Edits to a 75-residue minibinder against a DUF4833 protein

The target was a DUF4833 domain-containing protein from Peronosporaceae.

Target sequence: MSLDFSKVENNPVPLIAEKHNKNVAFVVYRNKNKNVVVYAANIREDGTLDPENPLDVYWIMFEQDGCPREELNMIERNTAYGATVKPREGHPGEYEVTLTSLKDRVIYLSIVDGKPVGRGSINGQEGCTLERVFVLSTTSWGMPKVQHIEIHGKDAQETPRWRRRSRNRAVVSTWS

Starting binder sequence: MRRRYRRRKGGGTPEEQIEDVIDEMLNMIELFQIRLALMEESGEATEEDYREIYEEFERNNQMYLRRLRELLRKL

Computed backbone of the complex, before any changes:
Amino acid sequence: MSLDFSKVENNPVPLIAEKHNKNVAFVVYRNKNKNVVVYAANIREDGTLDPENPLDVYWIMFEQDGCPREELNMIERNTAYGATVKPREGHPGEYEVTLTSLKDRVIYLSIVDGKPVGRGSINGQEGCTLERVFVLSTTSWGMPKVQHIEIHGKDAQETPRWRRRSRNRAVVSTWS
Amino acid sequence: MRRRYRRRKGGGTPEEQIEDVIDEMLNMIELFQIRLALMEESGEATEEDYREIYEEFERNNQMYLRRLRELLRKL
Repeated sequence: MSLDFSKVENNPVPLIAEKHNKNVAFVVYRNKNKNVVVYAANIREDGTLDPENPLDVYWIMFEQDGCPREELNMIERNTAYGATVKPREGHPGEYEVTLTSLKDRVIYLSIVDGKPVGRGSINGQEGCTLERVFVLSTTSWGMPKVQHIEIHGKDAQETPRWRRRSRNRAVVSTWS
Repeated sequence: MRRRYRRRKGGGTPEEQIEDVIDEMLNMIELFQIRLALMEESGEATEEDYREIYEEFERNNQMYLRRLRELLRKL
């Protein structure tokens, strides 16, 4: 049965891991449509993260036949979905991931039991495994308005952990 | 809101190109709002962080306005 990833309850990660990219670590998805932004590890044949390019970020276009991959454009990378990746000092084979949208939050990328894991803080609790970020938006008079985001994952005891964050700052129009 | 602005390759008519730019601008507005929401999630963003993001948004907005003005001259 095909899941509708425009709905927050339909977690894209298991299907992506099974049928698209076994090395998916986490995703961003939105109620606007079924398309999903994938953050996947590049893992070498020896099971380690590729030091030249540890993380791959791209679209899976679930709205289209064949669910093709599409690359992020420059605005998408630079405004919201992009990531900077660097080696984690003192931790060979691990990487620090900094999302463009979360510059003050580091996500620690590593391999655990042969699978990529991104660890960070969710709702004040450190060491959580990040799984998915959902964006709820509406459209009024043709203009998008993000209402809130939900950040979902699991704590160290593998108990579901999540946070909803309502947008507090207004967009100041400069279209004049 | 419709899918992202990627509808065609090779440019299209001037009217189609104008529609594509408008779609890109709307997508950019949504992306900016997503960034704001994620920054607020941390609780650690400074006023300087917000200023930098608003300045980046303004630069992108001016780029799109220039493209629209150029296309409108072709009508």

All structures and binding outcomes here are computed predictions, untested by experiment.

1. With lysine in place of Ala37, in the binder's first helix, affinity was estimated to exceed that of the starting design. Alanine had packed against target Ile149 and Arg167; lysine lay along Val146 and Gln147, its longer chain perhaps fitting that strand better. This design became the reference, the best so far and the basis for further edits.

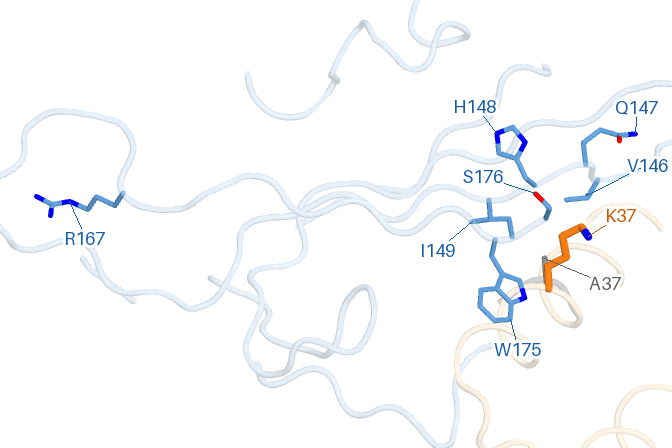
Lysine (new, orange) in place of Ala37 (old, gray), with target residues in blue, including Val146, Gln147, Ile149 and Arg167. These views use one predicted model apiece and draw its polar contacts as dashes; a bond that most other predictions lack is treated as absent in the text.

2. Arginine in place of Glu30, in the first helix, gave a far weaker predicted binder than the reference. Glutamate had formed a salt bridge with target Lys32, hydrogen-bonded to Ser137 and touched Pro144. The variant could not be placed reliably, plausibly because a positive charge now faced Lys32.

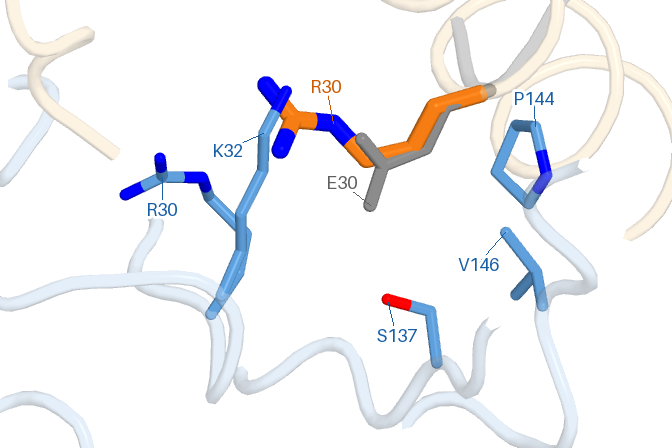
Arginine in place of Glu30, overlaid on the earlier pose, near target Lys32, Ser137 and Pro144.

3. The predicted outcome of tyrosine in place of Glu41, in the first helix, was a gain in binding. The salt bridge to target Arg105 disappeared, but the ring retained contact with Trp175 and added Ile151 and Ser173, while the hydroxyl bonded to the Asn123 backbone. Packing and a hydrogen bond apparently outweighed the charge pair. The edit was kept.

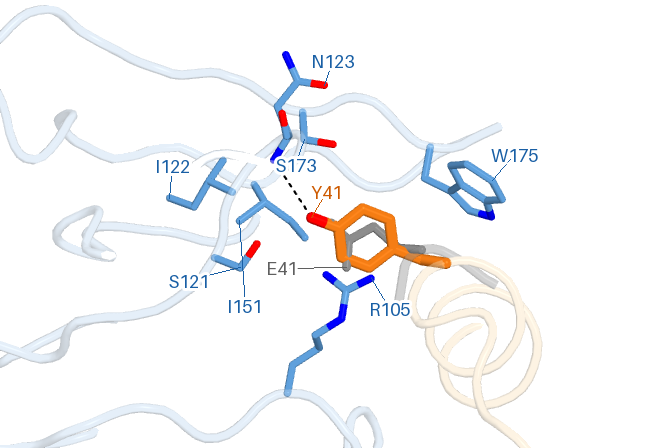
Tyrosine in place of Glu41, with target Arg105, Asn123, Ile151, Ser173 and Trp175.

4. With leucine in place of both Ile53 and Glu56, in the second helix, predicted affinity improved. Leu53 grazed target Thr79, and Leu56 packed on Asn78, which glutamate had only brushed. Closer nonpolar contact with this target helix may have helped, though neither edit was tested alone. Both were carried forward.

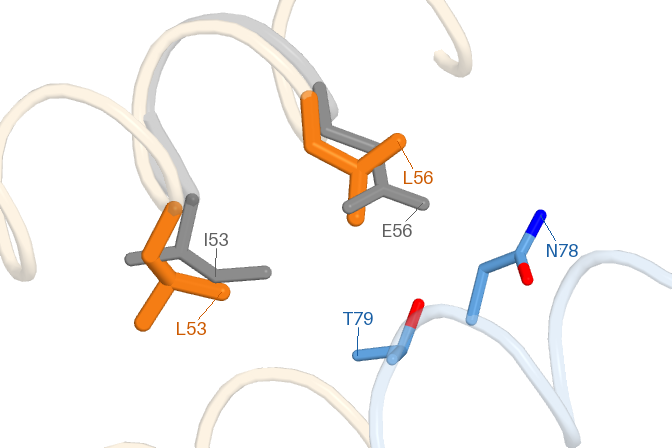
Leucines in place of Ile53 and Glu56, with target Asn78 and Thr79.

5. Following substitution of tyrosine in place of Asn60, in the second helix, modelled binding was essentially unchanged. Tyrosine kept the contact with target Ile75, reached Met74 and hydrogen-bonded to Asn78. These additions brought no clear benefit, and the reference stood.

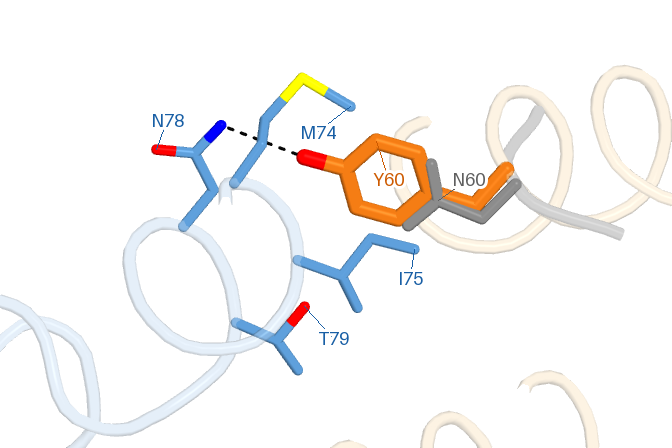
Tyrosine in place of Asn60, with target Met74, Ile75 and Asn78.

6. Asparagine in place of Arg35, in the first helix, was predicted to be strongly unfavorable. Arginine, although near the positive target Lys103, had hydrogen-bonded to the backbone of Asn78 and Thr79. The shorter asparagine bonded to the Ala80 backbone instead, apparently a poor replacement.

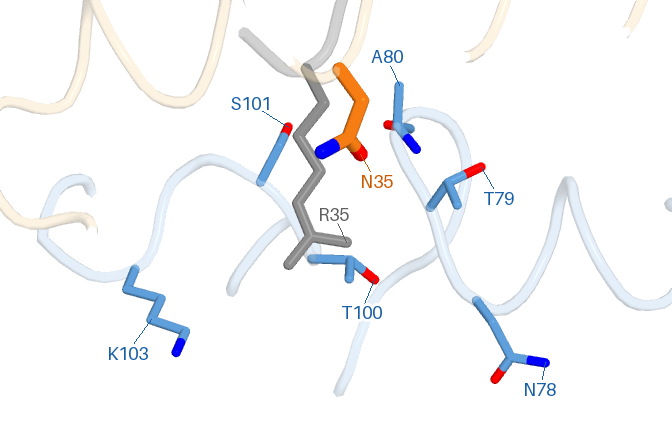
Asparagine in place of Arg35, with target Asn78, Thr79, Ala80 and Lys103.

7. With histidine in place of Arg3, tryptophan in place of Arg4, tyrosine in place of Arg7 and asparagine in place of Arg35, affinity was estimated to be far below the reference. In the binder's N-terminal loop, His3 only skimmed the target, Trp4 found no lasting partner and Tyr7 gave up a salt bridge to target Glu70. Asn35 again lacked arginine's backbone bonds, which could suffice to explain the result.

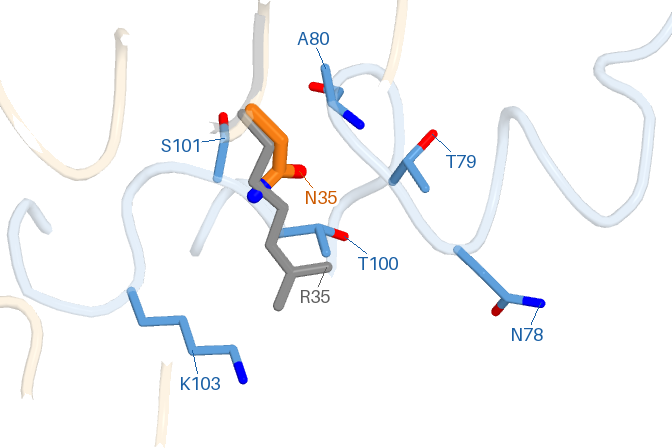
Asparagine in place of Arg35, with target Asn78, Thr79, Ala80 and Ser101.

8. Alanine in place of Lys37 and arginine in place of Leu65 gave a weaker predicted binder. In the reference, Lys37 touched target Val146, Gln147, Trp175 and Ser176; alanine met only Arg167. Position 65, in the second helix, stayed off the interface, so design 1 suggested the lost lysine as the likelier cause.

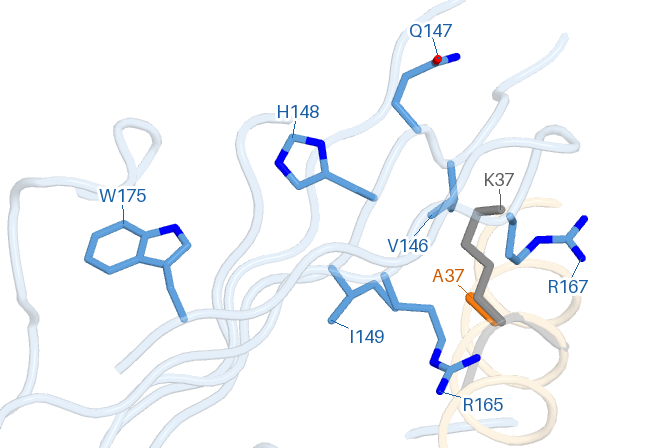
Alanine in place of Lys37, with target Val146, Gln147, Arg167 and Trp175.

9. The predicted outcome of aspartate in place of Asn27, alanine in place of Lys37, glutamate in place of Leu56 and arginine in place of Leu65 was a large loss of binding. Asp27, in the first helix, turned a hydrogen bond with target Lys32 into a salt bridge, and Glu56 still touched Asn78. However, Ala37 met only Ile149, and binder residues 37, 40 and 41 all lost target Trp175. Individual contributions could not be separated.

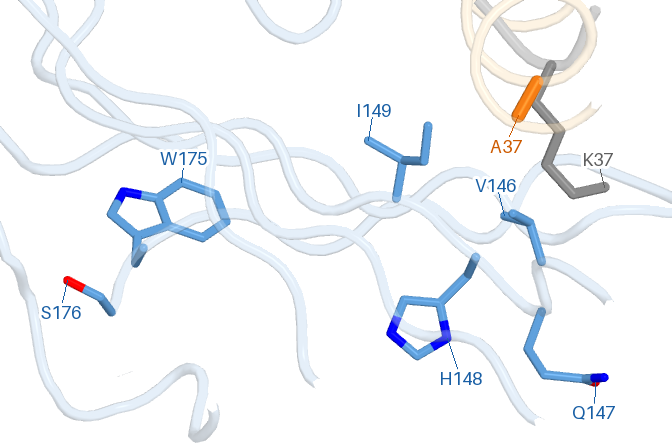
Alanine in place of Lys37, with target Val146, Gln147, Ile149 and Trp175.

10. With phenylalanine in place of Leu38 and alanine in place of Glu40, both in the first helix, predicted affinity diminished sharply. The ring added target Leu102 and Val133 to leucine's partners, Ser101 and Ile149, while Ala40 nearly lost Trp175. Crowding at 38, thinner packing at 40, or both may have been responsible.

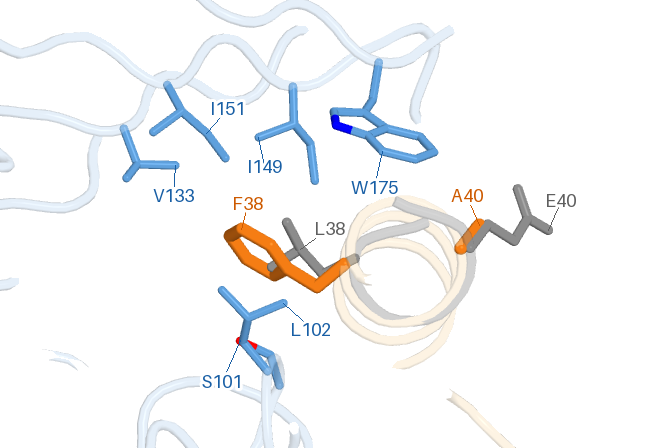
Phenylalanine in place of Leu38 and alanine in place of Glu40, with target Leu102, Val133, Ile149 and Trp175.

11. After introduction of leucine in place of Glu44, in the loop between the binder's helices, modelled binding stayed about the same. Leucine still touched target Asp104 without bringing a like charge, suggesting that the repulsion had cost little. The edit was not kept.

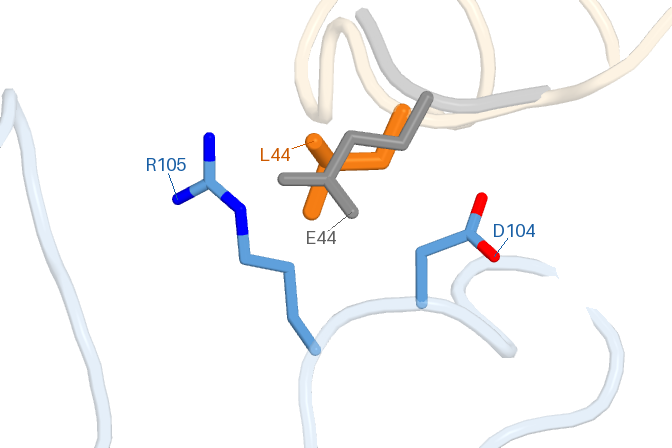
Leucine in place of Glu44, with target Asp104 and Arg105.

12. Asparagine in place of Arg4 had no appreciable predicted effect. This loop arginine had no steady partner in the reference, and asparagine merely grazed target Asn33. The reference was retained.

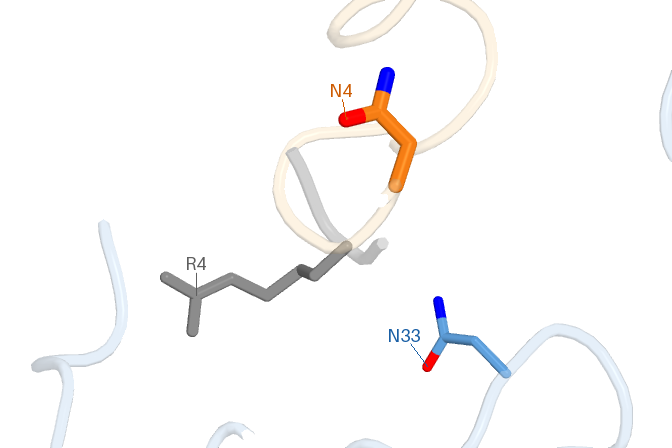
Asparagine in place of Arg4 near target Asn33, with the old binder overlaid on the new pose.

13. With lysine in place of Arg35, affinity was estimated to be far lower than the reference. Lysine preserved the charge but bonded to the backbone of target Thr100 rather than Asn78 and Thr79. Together with design 6, this implied a need for arginine's guanidinium group, which can donate several hydrogen bonds at long reach.

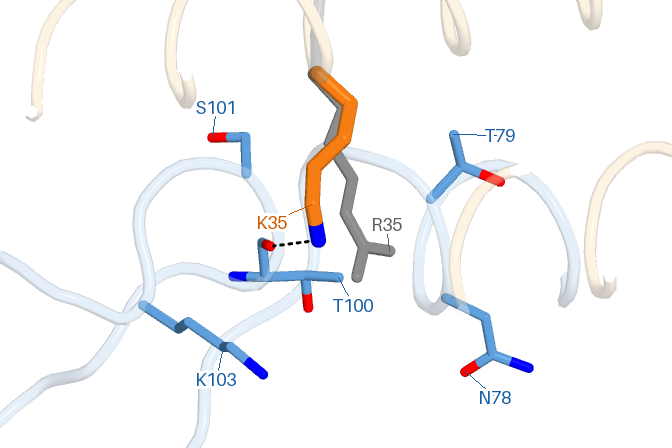
Lysine in place of Arg35, with target Asn78, Thr79, Thr100 and Ser101.

14. Leucine in place of Glu44, valine in place of Leu53, tyrosine in place of Asn60 and glutamate in place of Arg67 gave a stronger predicted binder. Leu44 and Tyr60 repeated the contacts of designs 11 and 5, where each alone had been neutral; Val53 and Glu67, in the second helix, made no steady target contact. Binder Arg6 gained salt bridges to target Glu70 and Glu76, while Arg7 lost its own to Glu70. No single edit explained the gain, and all four entered the reference.

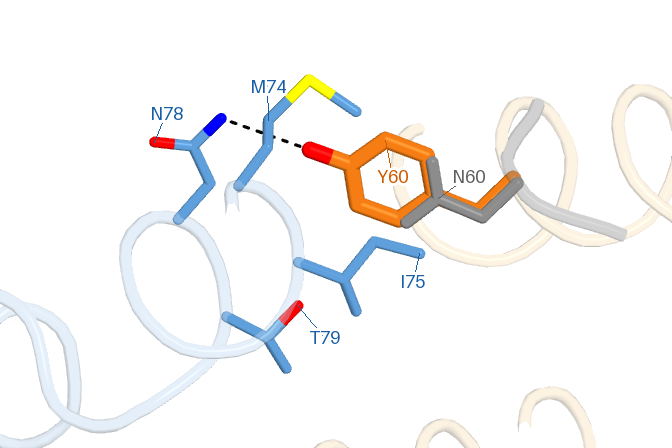
Tyrosine in place of Asn60, with target Met74, Ile75 and Asn78.

15. The predicted outcome of valine in place of Ile34, in the first helix, was no real change in binding. The smaller side chain lost target Tyr81 but kept Val135, which appeared sufficient. Isoleucine was retained.

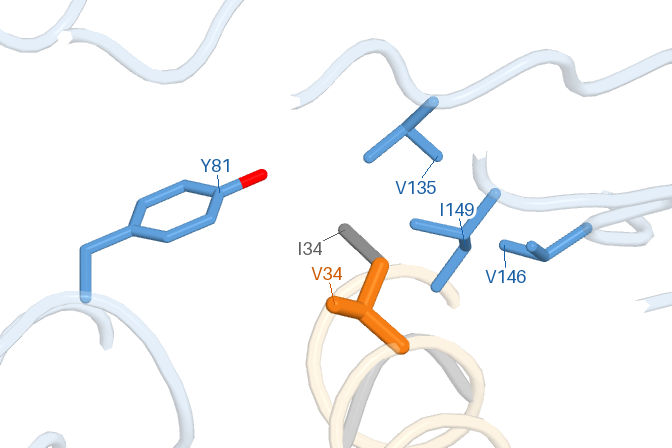
Valine in place of Ile34, with target Tyr81 and Val135.

16. With asparagine in place of Tyr5 and methionine in place of Tyr60, predicted affinity diminished. Position 5, in the N-terminal loop, lost its packing on target Met61. Met60 kept Ile75 but lost Met74 and the hydrogen bond to Asn78. Either missing ring could have mattered.

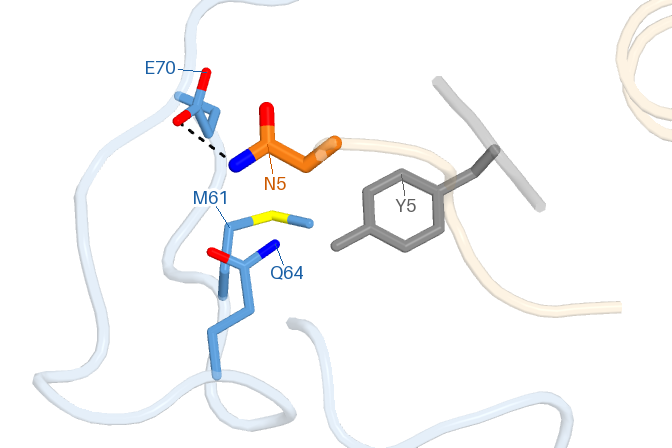
Asparagine in place of Tyr5 near target Met61, with the old binder overlaid on the new pose.

Design 14 was the best overall, with a confidently modelled interface and far better predicted binding than the start. It differed by Lys37, Tyr41, Leu44, Val53, Leu56, Tyr60 and Glu67.

Final binder sequence: MRRRYRRRKGGGTPEEQIEDVIDEMLNMIELFQIRLKLMEYSGLATEEDYREVYELFERYNQMYLRELRELLRKL

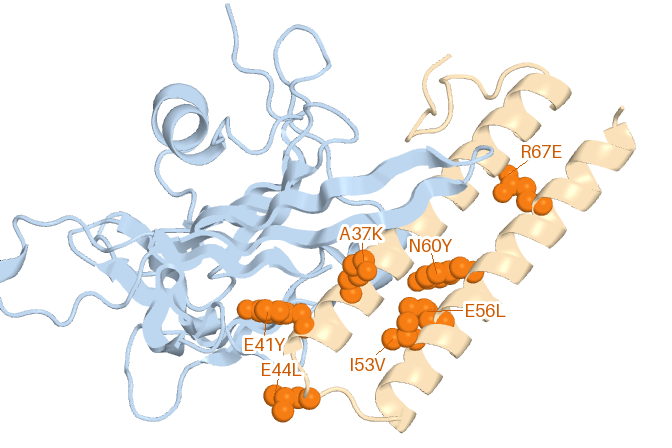
The final complex, with the target pale blue, the binder pale orange and side chains that differ from the start as orange spheres.

The predictions favored an interface carried by the binder's first helix: an acidic residue at 30 facing target Lys32 and Ser137, arginine at 35 bonding to the Asn78 and Thr79 backbone, lysine at 37 along Val146 and Gln147, and tyrosine at 41 against Ile151 and Trp175. Position 34 accepted isoleucine or valine against Val135. Binder Leu31, packed on the target helix around Thr79, and Gln33, bonded to the Pro144 and Val146 backbone, were never varied. Support for leucine at 56 and tyrosines at 5 and 60 came only from combined edits, while positions 4 and 44 tolerated the changes tried.

The predictions disfavored reversing the charge at 30, replacing Arg35 even with lysine, shortening Lys37 to alanine, and pairing phenylalanine at 38 with alanine at 40. An added contact or a relieved repulsion did not by itself ensure better predicted binding.